Interviewer: The target is the cell shape determination protein CcmA from Bdellovibrionota, possibly just one domain of it.

Target sequence: MKEHREQMKDKTFSFIGKGSVISGKFMLQGTTHLASHLEGELVMSDDSKITIEPEGSFEGRLECRDIDIFGKFDGNLISSGTVLIHSSAQVYGDIEASHLVVKPGASVNIEGRTLH

Starting minibinder sequence: SEEEEVEIESEEDFEEEDEDVTVKVEIENGAPSVVISPKGGILFFKLNIQRDKDGKWPLSLRLKKLKN

This is the structural model for those sequences.
Amino acid sequence: MKEHREQMKDKTFSFIGKGSVISGKFMLQGTTHLASHLEGELVMSDDSKITIEPEGSFEGRLECRDIDIFGKFDGNLISSGTVLIHSSAQVYGDIEASHLVVKPGASVNIEGRTLH
Amino acid sequence: SEEEEVEIESEEDFEEEDEDVTVKVEIENGAPSVVISPKGGILFFKLNIQRDKDGKWPLSLRLKKLKN
Repeated sequence: MKEHREQMKDKTFSFIGKGSVISGKFMLQGTTHLASHLEGELVMSDDSKITIEPEGSFEGRLECRDIDIFGKFDGNLISSGTVLIHSSAQVYGDIEASHLVVKPGASVNIEGRTLH
Repeated sequence: SEEEEVEIESEEDFEEEDEDVTVKVEIENGAPSVVISPKGGILFFKLNIQRDKDGKWPLSLRLKKLKN
């Protein structure tokens, strides 16, 4: 299968690539892939999805709808949808979610509560 | 008291399904997977999964339901 290398525009797309440490307060929409270290506060739109890539990490407060974690998360995660913690992930801190899935092989030390 | 606590060890499958929540723990290739899906109410959880030096995946899961 070919990768998507054409100029096909999704609604909104962000990619934060390897090699940086970025700090601050951010507001993003649509689909985001995080492959570097981002820390601080990240607020995503109500219909958002963020993927923390295997080489990516987040520290601080993250608000989103759906999230896939392959890398590292440490802090407060507020998800209005599904938190999916993949086999390569290391996740620490507090989570609020409507649906939590932890895949075999993930390392977690989390507490929190479900939203309904 | 209005708290109910459940503690689960890593080498056991576990499933609780009732009017408030579905909680499922399955051991796959020696490592646990966990699904927590609320149906209503508030469910507090504390979950620890870390690979130990023997290559096992001990799991500690505590659940607390809030009753009216």

Designer: Every structure and outcome discussed here is a computational prediction, not a measurement.

Interviewer: What does L43A/F44L do in the binder's fifth strand?

Designer: This candidate scores about level with the starting design, which stays. A43 keeps the backbone pairing with target T114 and adds a hydrogen bond there, while L44 rests against target R113 as F44 does. Neither large side chain seems essential, perhaps because strand pairing relies on the main chain.

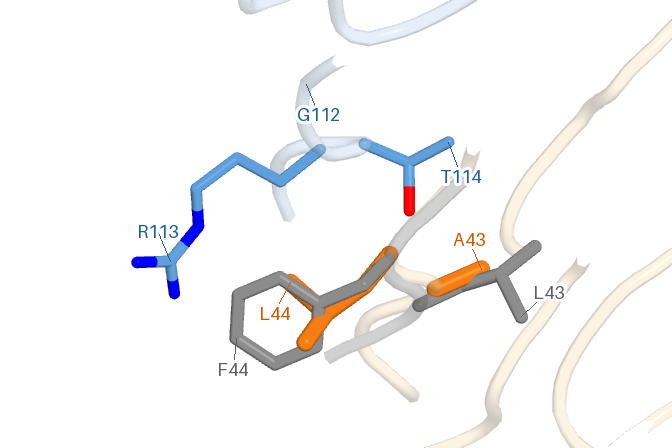
L43A/F44L beside target G112, R113 and T114, with old side chains gray, new ones orange and target residues blue. Only one of the repeated predictions is pictured each time, with dashes for its possible hydrogen bonds; the text goes by what most predictions agree on, which may be fewer bonds.

Interviewer: What about A31K/L43E, in the fourth and fifth strands?

Designer: Predicted binding is essentially unchanged, so neither replacement is kept. K31 touches target P104, just like the alanine. E43 trades the pairing with target T114 for a backbone hydrogen bond to R113, and binder F44 loses its contact with that arginine. The gain and losses may cancel.

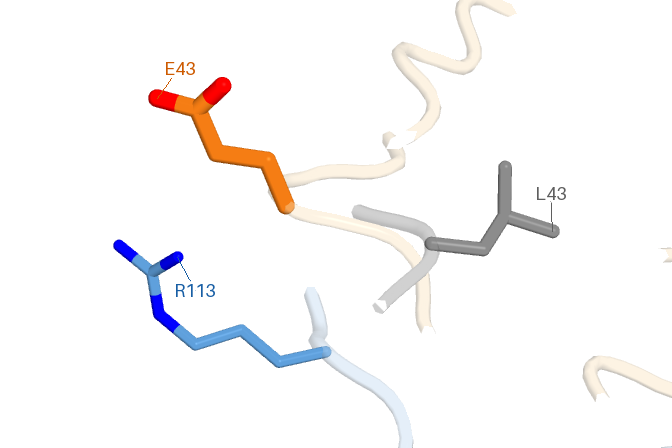
L43E near target R113, with the old binder laid onto the new pose.

Interviewer: How does P38A/G41E fare, at the end of the fourth strand and in the following loop?

Designer: The modelled interface improves, making this the best design so far. A38 retains proline's contact with target T114 but loses the one with S98. Where glycine only grazes the target, E41 makes a backbone hydrogen bond to T114. Binder S37 also settles against target H99, and binder I42 against H116. Removing proline frees a backbone NH and may ease strand pairing, though either replacement could be responsible.

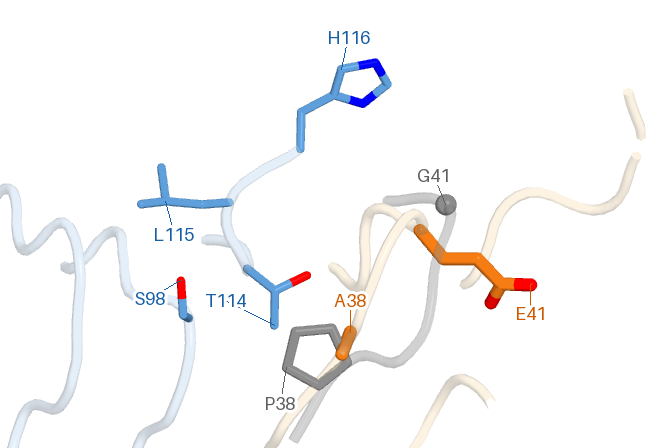
P38A/G41E with target S98, T114, L115 and H116.

Interviewer: Building on that, what happens with V34I/L43D/F45Q/K46T, across the fourth and fifth strands?

Designer: It is predicted to bind far worse, and no reliable bound arrangement emerges. In the best design so far, V34 pairs with target V102, L43 pairs with T114, and K46 lies against E111. F45 pairs with target G112 and nestles among L100 and the stretch from I110 to R113. Swapping that broad aromatic surface for a polar glutamine is a plausible cause, but it isn't tested alone.

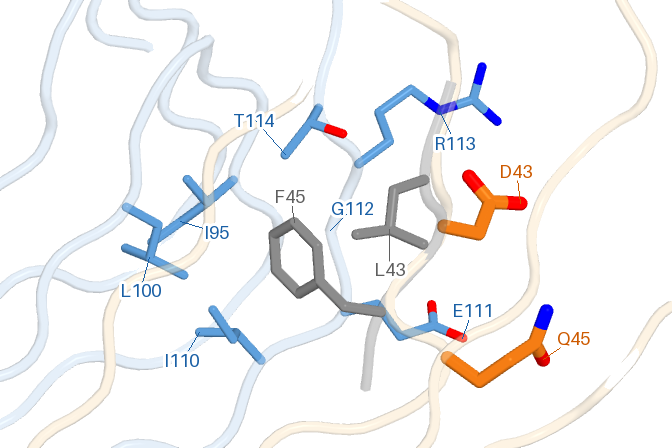
F45Q and L43D with target I95, L100 and I110 through T114.

Interviewer: And P32L/S37E, both in the fourth strand?

Designer: This scores far below the best design so far, with its placement left uncertain. Before the change, P32 only brushes target V102 through G105, while S37 touches and hydrogen-bonds to H99. Proline restricts the backbone, so it may help shape this strand despite its faint contacts. The glutamate could contribute to the loss too.

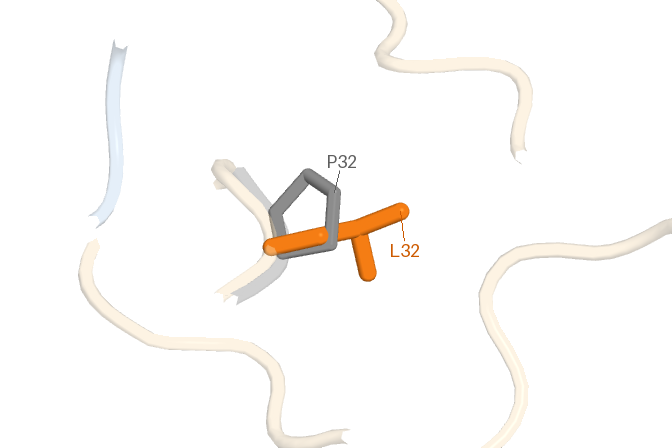
P32L, with no target residue close enough to be drawn.

Interviewer: What comes of N48W/I49L in the fifth strand?

Designer: The candidate is predicted to bind more weakly and is set aside. W48 leans against target N109 but lacks asparagine's hydrogen bond to it. L49 preserves the backbone pairing with target V108 while losing isoleucine's packing there. A small polar partner for N109 and a beta-branched, strand-favoring neighbor for V108 may simply fit better.

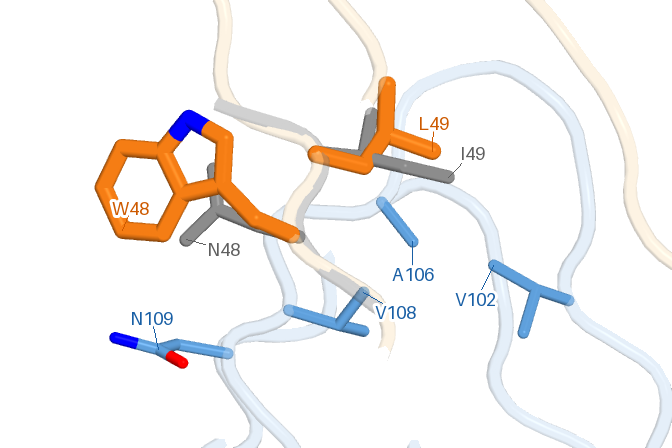
I49L and N48W with target V102, A106, V108 and N109.

Interviewer: What about D13E/E16L, in a loop and the second strand?

Designer: These are computed to be favorable, and both are carried forward. Neither position has a lasting contact with the target before or after, so the contacts don't explain the gain. An effect on the binder's own fold is possible.

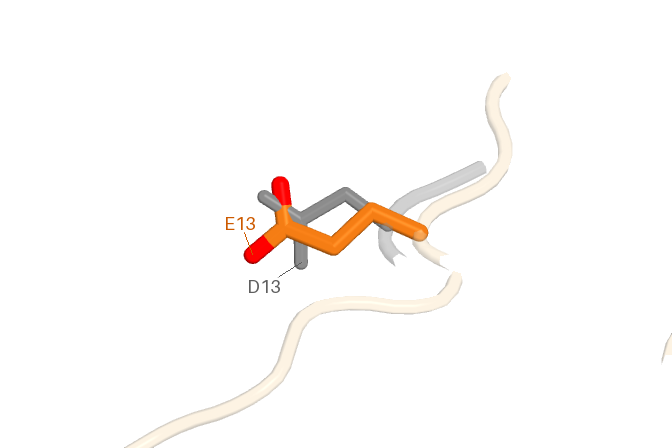
D13E, with no target residue near enough to be shown.

Interviewer: How does P32A/I42L, in the fourth strand and the loop beyond it, compare?

Designer: The modelled interface deteriorates, so the best design so far stands. A32 skims target V102 through G105 much as proline does. L42 keeps isoleucine's contact with target R113 and adds H116. An extra contact evidently doesn't guarantee a better prediction. Lost proline rigidity might be the cost, but the contacts leave that open.

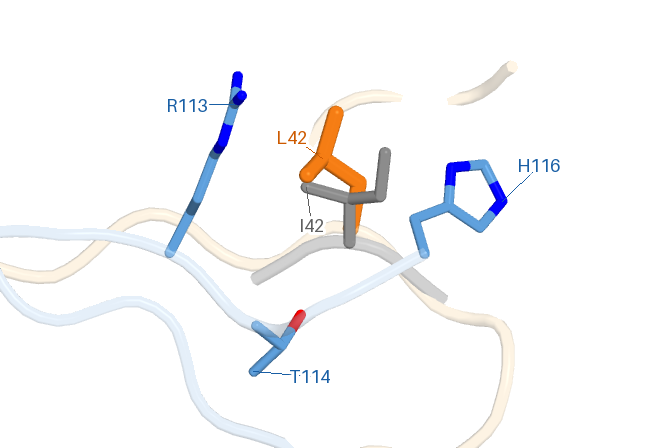
I42L with target R113, T114 and H116.

Interviewer: What does A31E/S37E/Q50K/W57Y give, in the fourth strand and at loop positions?

Designer: It is predicted to bind worse and isn't kept. E31 still touches target P104, and Y57 still meets G105, though with a smaller ring than tryptophan's. E37 stays against target H99 without serine's hydrogen bond. Q50 lightly touches target Y92, S107 and V108, whereas K50 brushes only S107. Small losses may add up. Since this candidate retains a pose with E37, that glutamate alone probably doesn't account for the collapse with P32L/S37E.

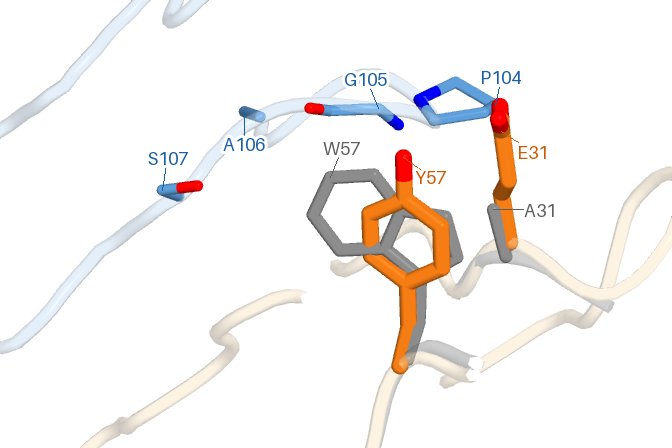
W57Y and A31E with target P104, G105, A106 and S107.

Interviewer: And S37K/P58V, in the fourth strand and a loop?

Designer: That scores about the same as the best design so far, which remains in place. K37 lies against target H99 without serine's hydrogen bond, and position 58 has no steady target contact with either residue. Binder N48 also loses its hydrogen bond to target N109. Neither bond appears indispensable, which tempers the explanations for the N48W and S37E candidates.

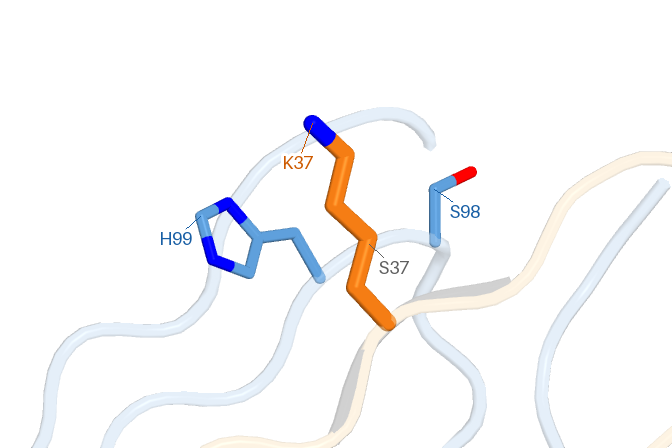
S37K with target S98 and H99.

Interviewer: What is the outcome of A31S/V34N/N48Q/R51K, spread over two strands and a loop?

Designer: It is computed to be strongly unfavorable, with no dependable docking position. Beforehand, A31 touches target P104, V34 pairs with and rests against V102, N48 hydrogen-bonds to N109, and R51 has no stable target contact. I suspect V34N most, because asparagine is polar and suits a strand less well than valine. The other replacements can't be ruled out.

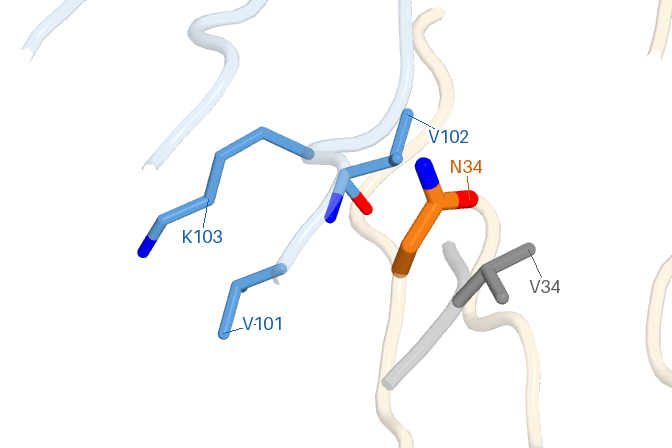
V34N near target V101, V102 and K103, with the variant laid onto the earlier design's pose.

Interviewer: What about E17D/S37K/E41G/L43M, which includes a return to glycine at 41?

Designer: This candidate is predicted to bind more tightly and becomes the best design so far. Position 17, in the second strand, still makes no steady target contact. K37 sits against target H99 without serine's hydrogen bond. M43 keeps leucine's backbone hydrogen bonds to target T114, though not its packing, and binder A38 gains contact with S98. G41 preserves the backbone bond to T114, so that bond doesn't need glutamate, which hints that P38A drives the earlier gain. No single replacement can be credited for this one.

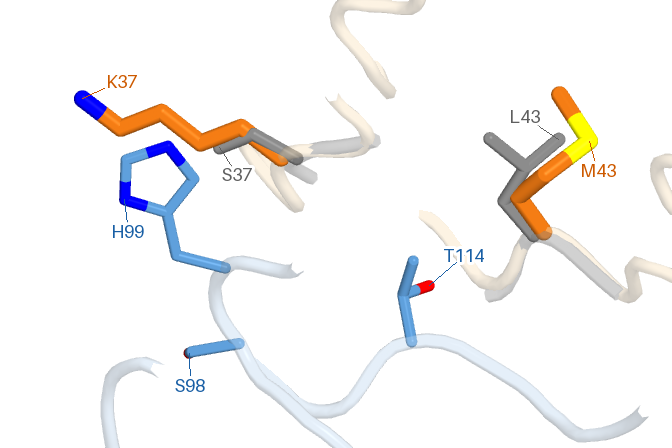
L43M and S37K with target S98, H99 and T114.

Interviewer: How does L47R/I49V do in the fifth strand?

Designer: It scores far below the best design so far, and the model can't place it with confidence. The original L47 pairs with target I110 and fits against both V108 and I110, while I49 pairs with and contacts V108. Arginine brings charge to this hydrophobic patch, and valine offers less surface to cover it. Either could disrupt the fit.

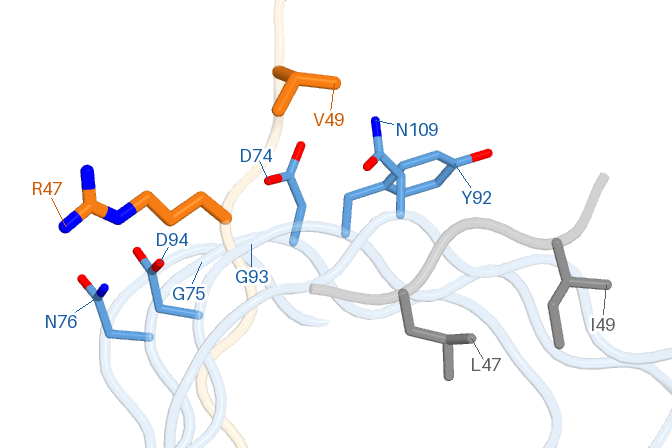
I49V and L47R near target D74, G75, N76, Y92, G93, D94 and N109, with the variant laid onto the earlier design's pose.

Interviewer: What happens with I42Y/W57N, both in loops?

Designer: The modelled interface deteriorates sharply. Y42 gives up isoleucine's contact with target R113 and only grazes T114 and H116, while neighboring binder G41 loses its backbone bond to T114. N57 has no lasting contact where tryptophan covers target G105. Glycine leaves backbone exposed for a flat ring to lie on, which asparagine probably can't imitate. Both ends of the interface seem to loosen.

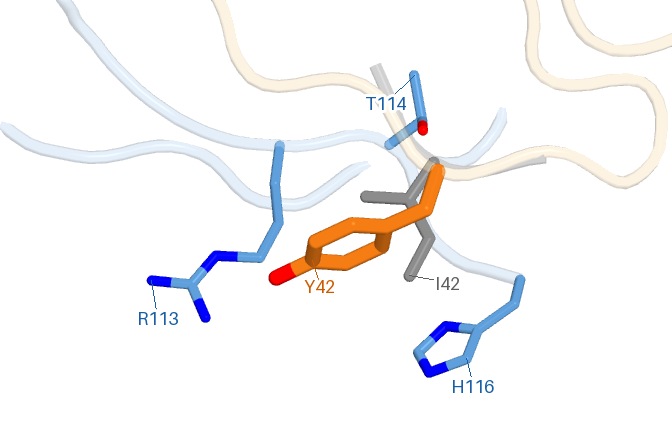
I42Y with target R113, T114 and H116.

Interviewer: And I42A/L47F, in a loop and the fifth strand?

Designer: It is predicted to bind much more weakly, with no trustworthy pose. Alanine removes most of the side chain that meets target R113. Phenylalanine remains hydrophobic, but its rigid ring may not fit where leucine meets target V108 and I110. Shape may therefore matter at 47, although I42A clouds that inference.

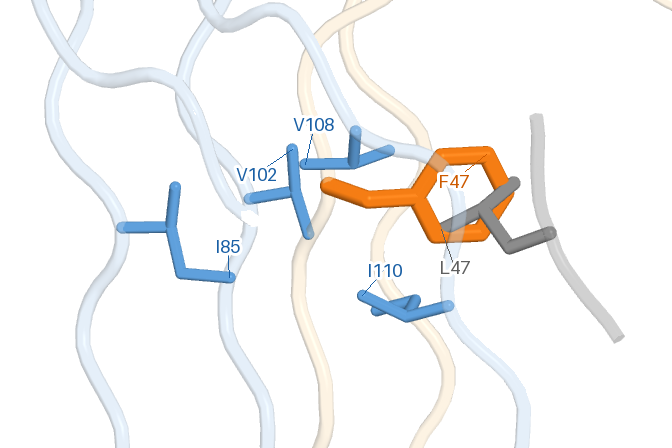
L47F near target I85, V102, V108 and I110, with the variant laid onto the earlier design's pose.

Interviewer: What does P32A/I36H do in the fourth strand?

Designer: It is computed to be highly unfavorable, and the bound position becomes uncertain. P32 has only glancing contacts with target V102 through G105, but I36 pairs with L100 and presses against it. An earlier candidate containing P32A keeps its pose, so suspicion falls mainly on the polar histidine beside that leucine.

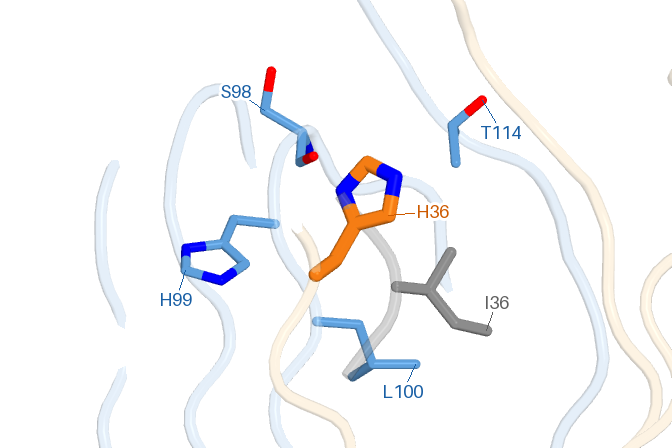
I36H near target S98, H99, L100 and T114, with the variant laid onto the earlier design's pose.

Interviewer: Which design comes out best overall?

Designer: The one carrying D13E/E16L/E17D/S37K/P38A/L43M relative to the start. It is predicted to bind far better than the starting design, with a confidently modelled interface.

Final sequence: SEEEEVEIESEEEFELDDEDVTVKVEIENGAPSVVIKAKGGIMFFKLNIQRDKDGKWPLSLRLKKLKN

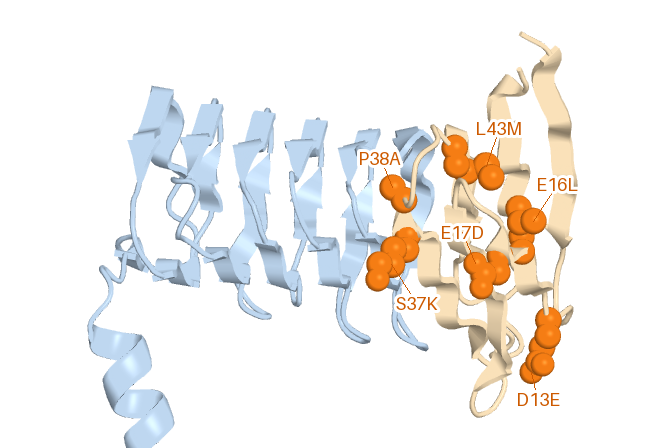
The whole final complex, with the target pale blue, the binder pale orange and side chains that differ from the start as orange spheres.

Interviewer: What does this target want from a binder?

Designer: The predictions favor two binder strands pairing with the target's backbone. In one, V34, I36 and A38 pair with target V102, L100 and S98. In the other, M43, F45, L47 and I49 pair with target T114, G112, I110 and V108.

They also favor hydrophobic side chains along that pairing: beta-branched residues at binder 34, 36 and 49, phenylalanine at 45 and leucine at 47. Around the edges, the preferred designs keep I42 against target R113, W57 over G105, N48 beside N109 and proline at binder 32, with alanine replacing proline at 38. Binder positions 31, 37, 41, 43 and 44 appear more tolerant.

The models argue against polar or charged residues at binder 34, 36, 45 and 47, and against large size changes at 42, 47 and 57. Because the replacements always come in combination, these preferences for individual positions remain inferences.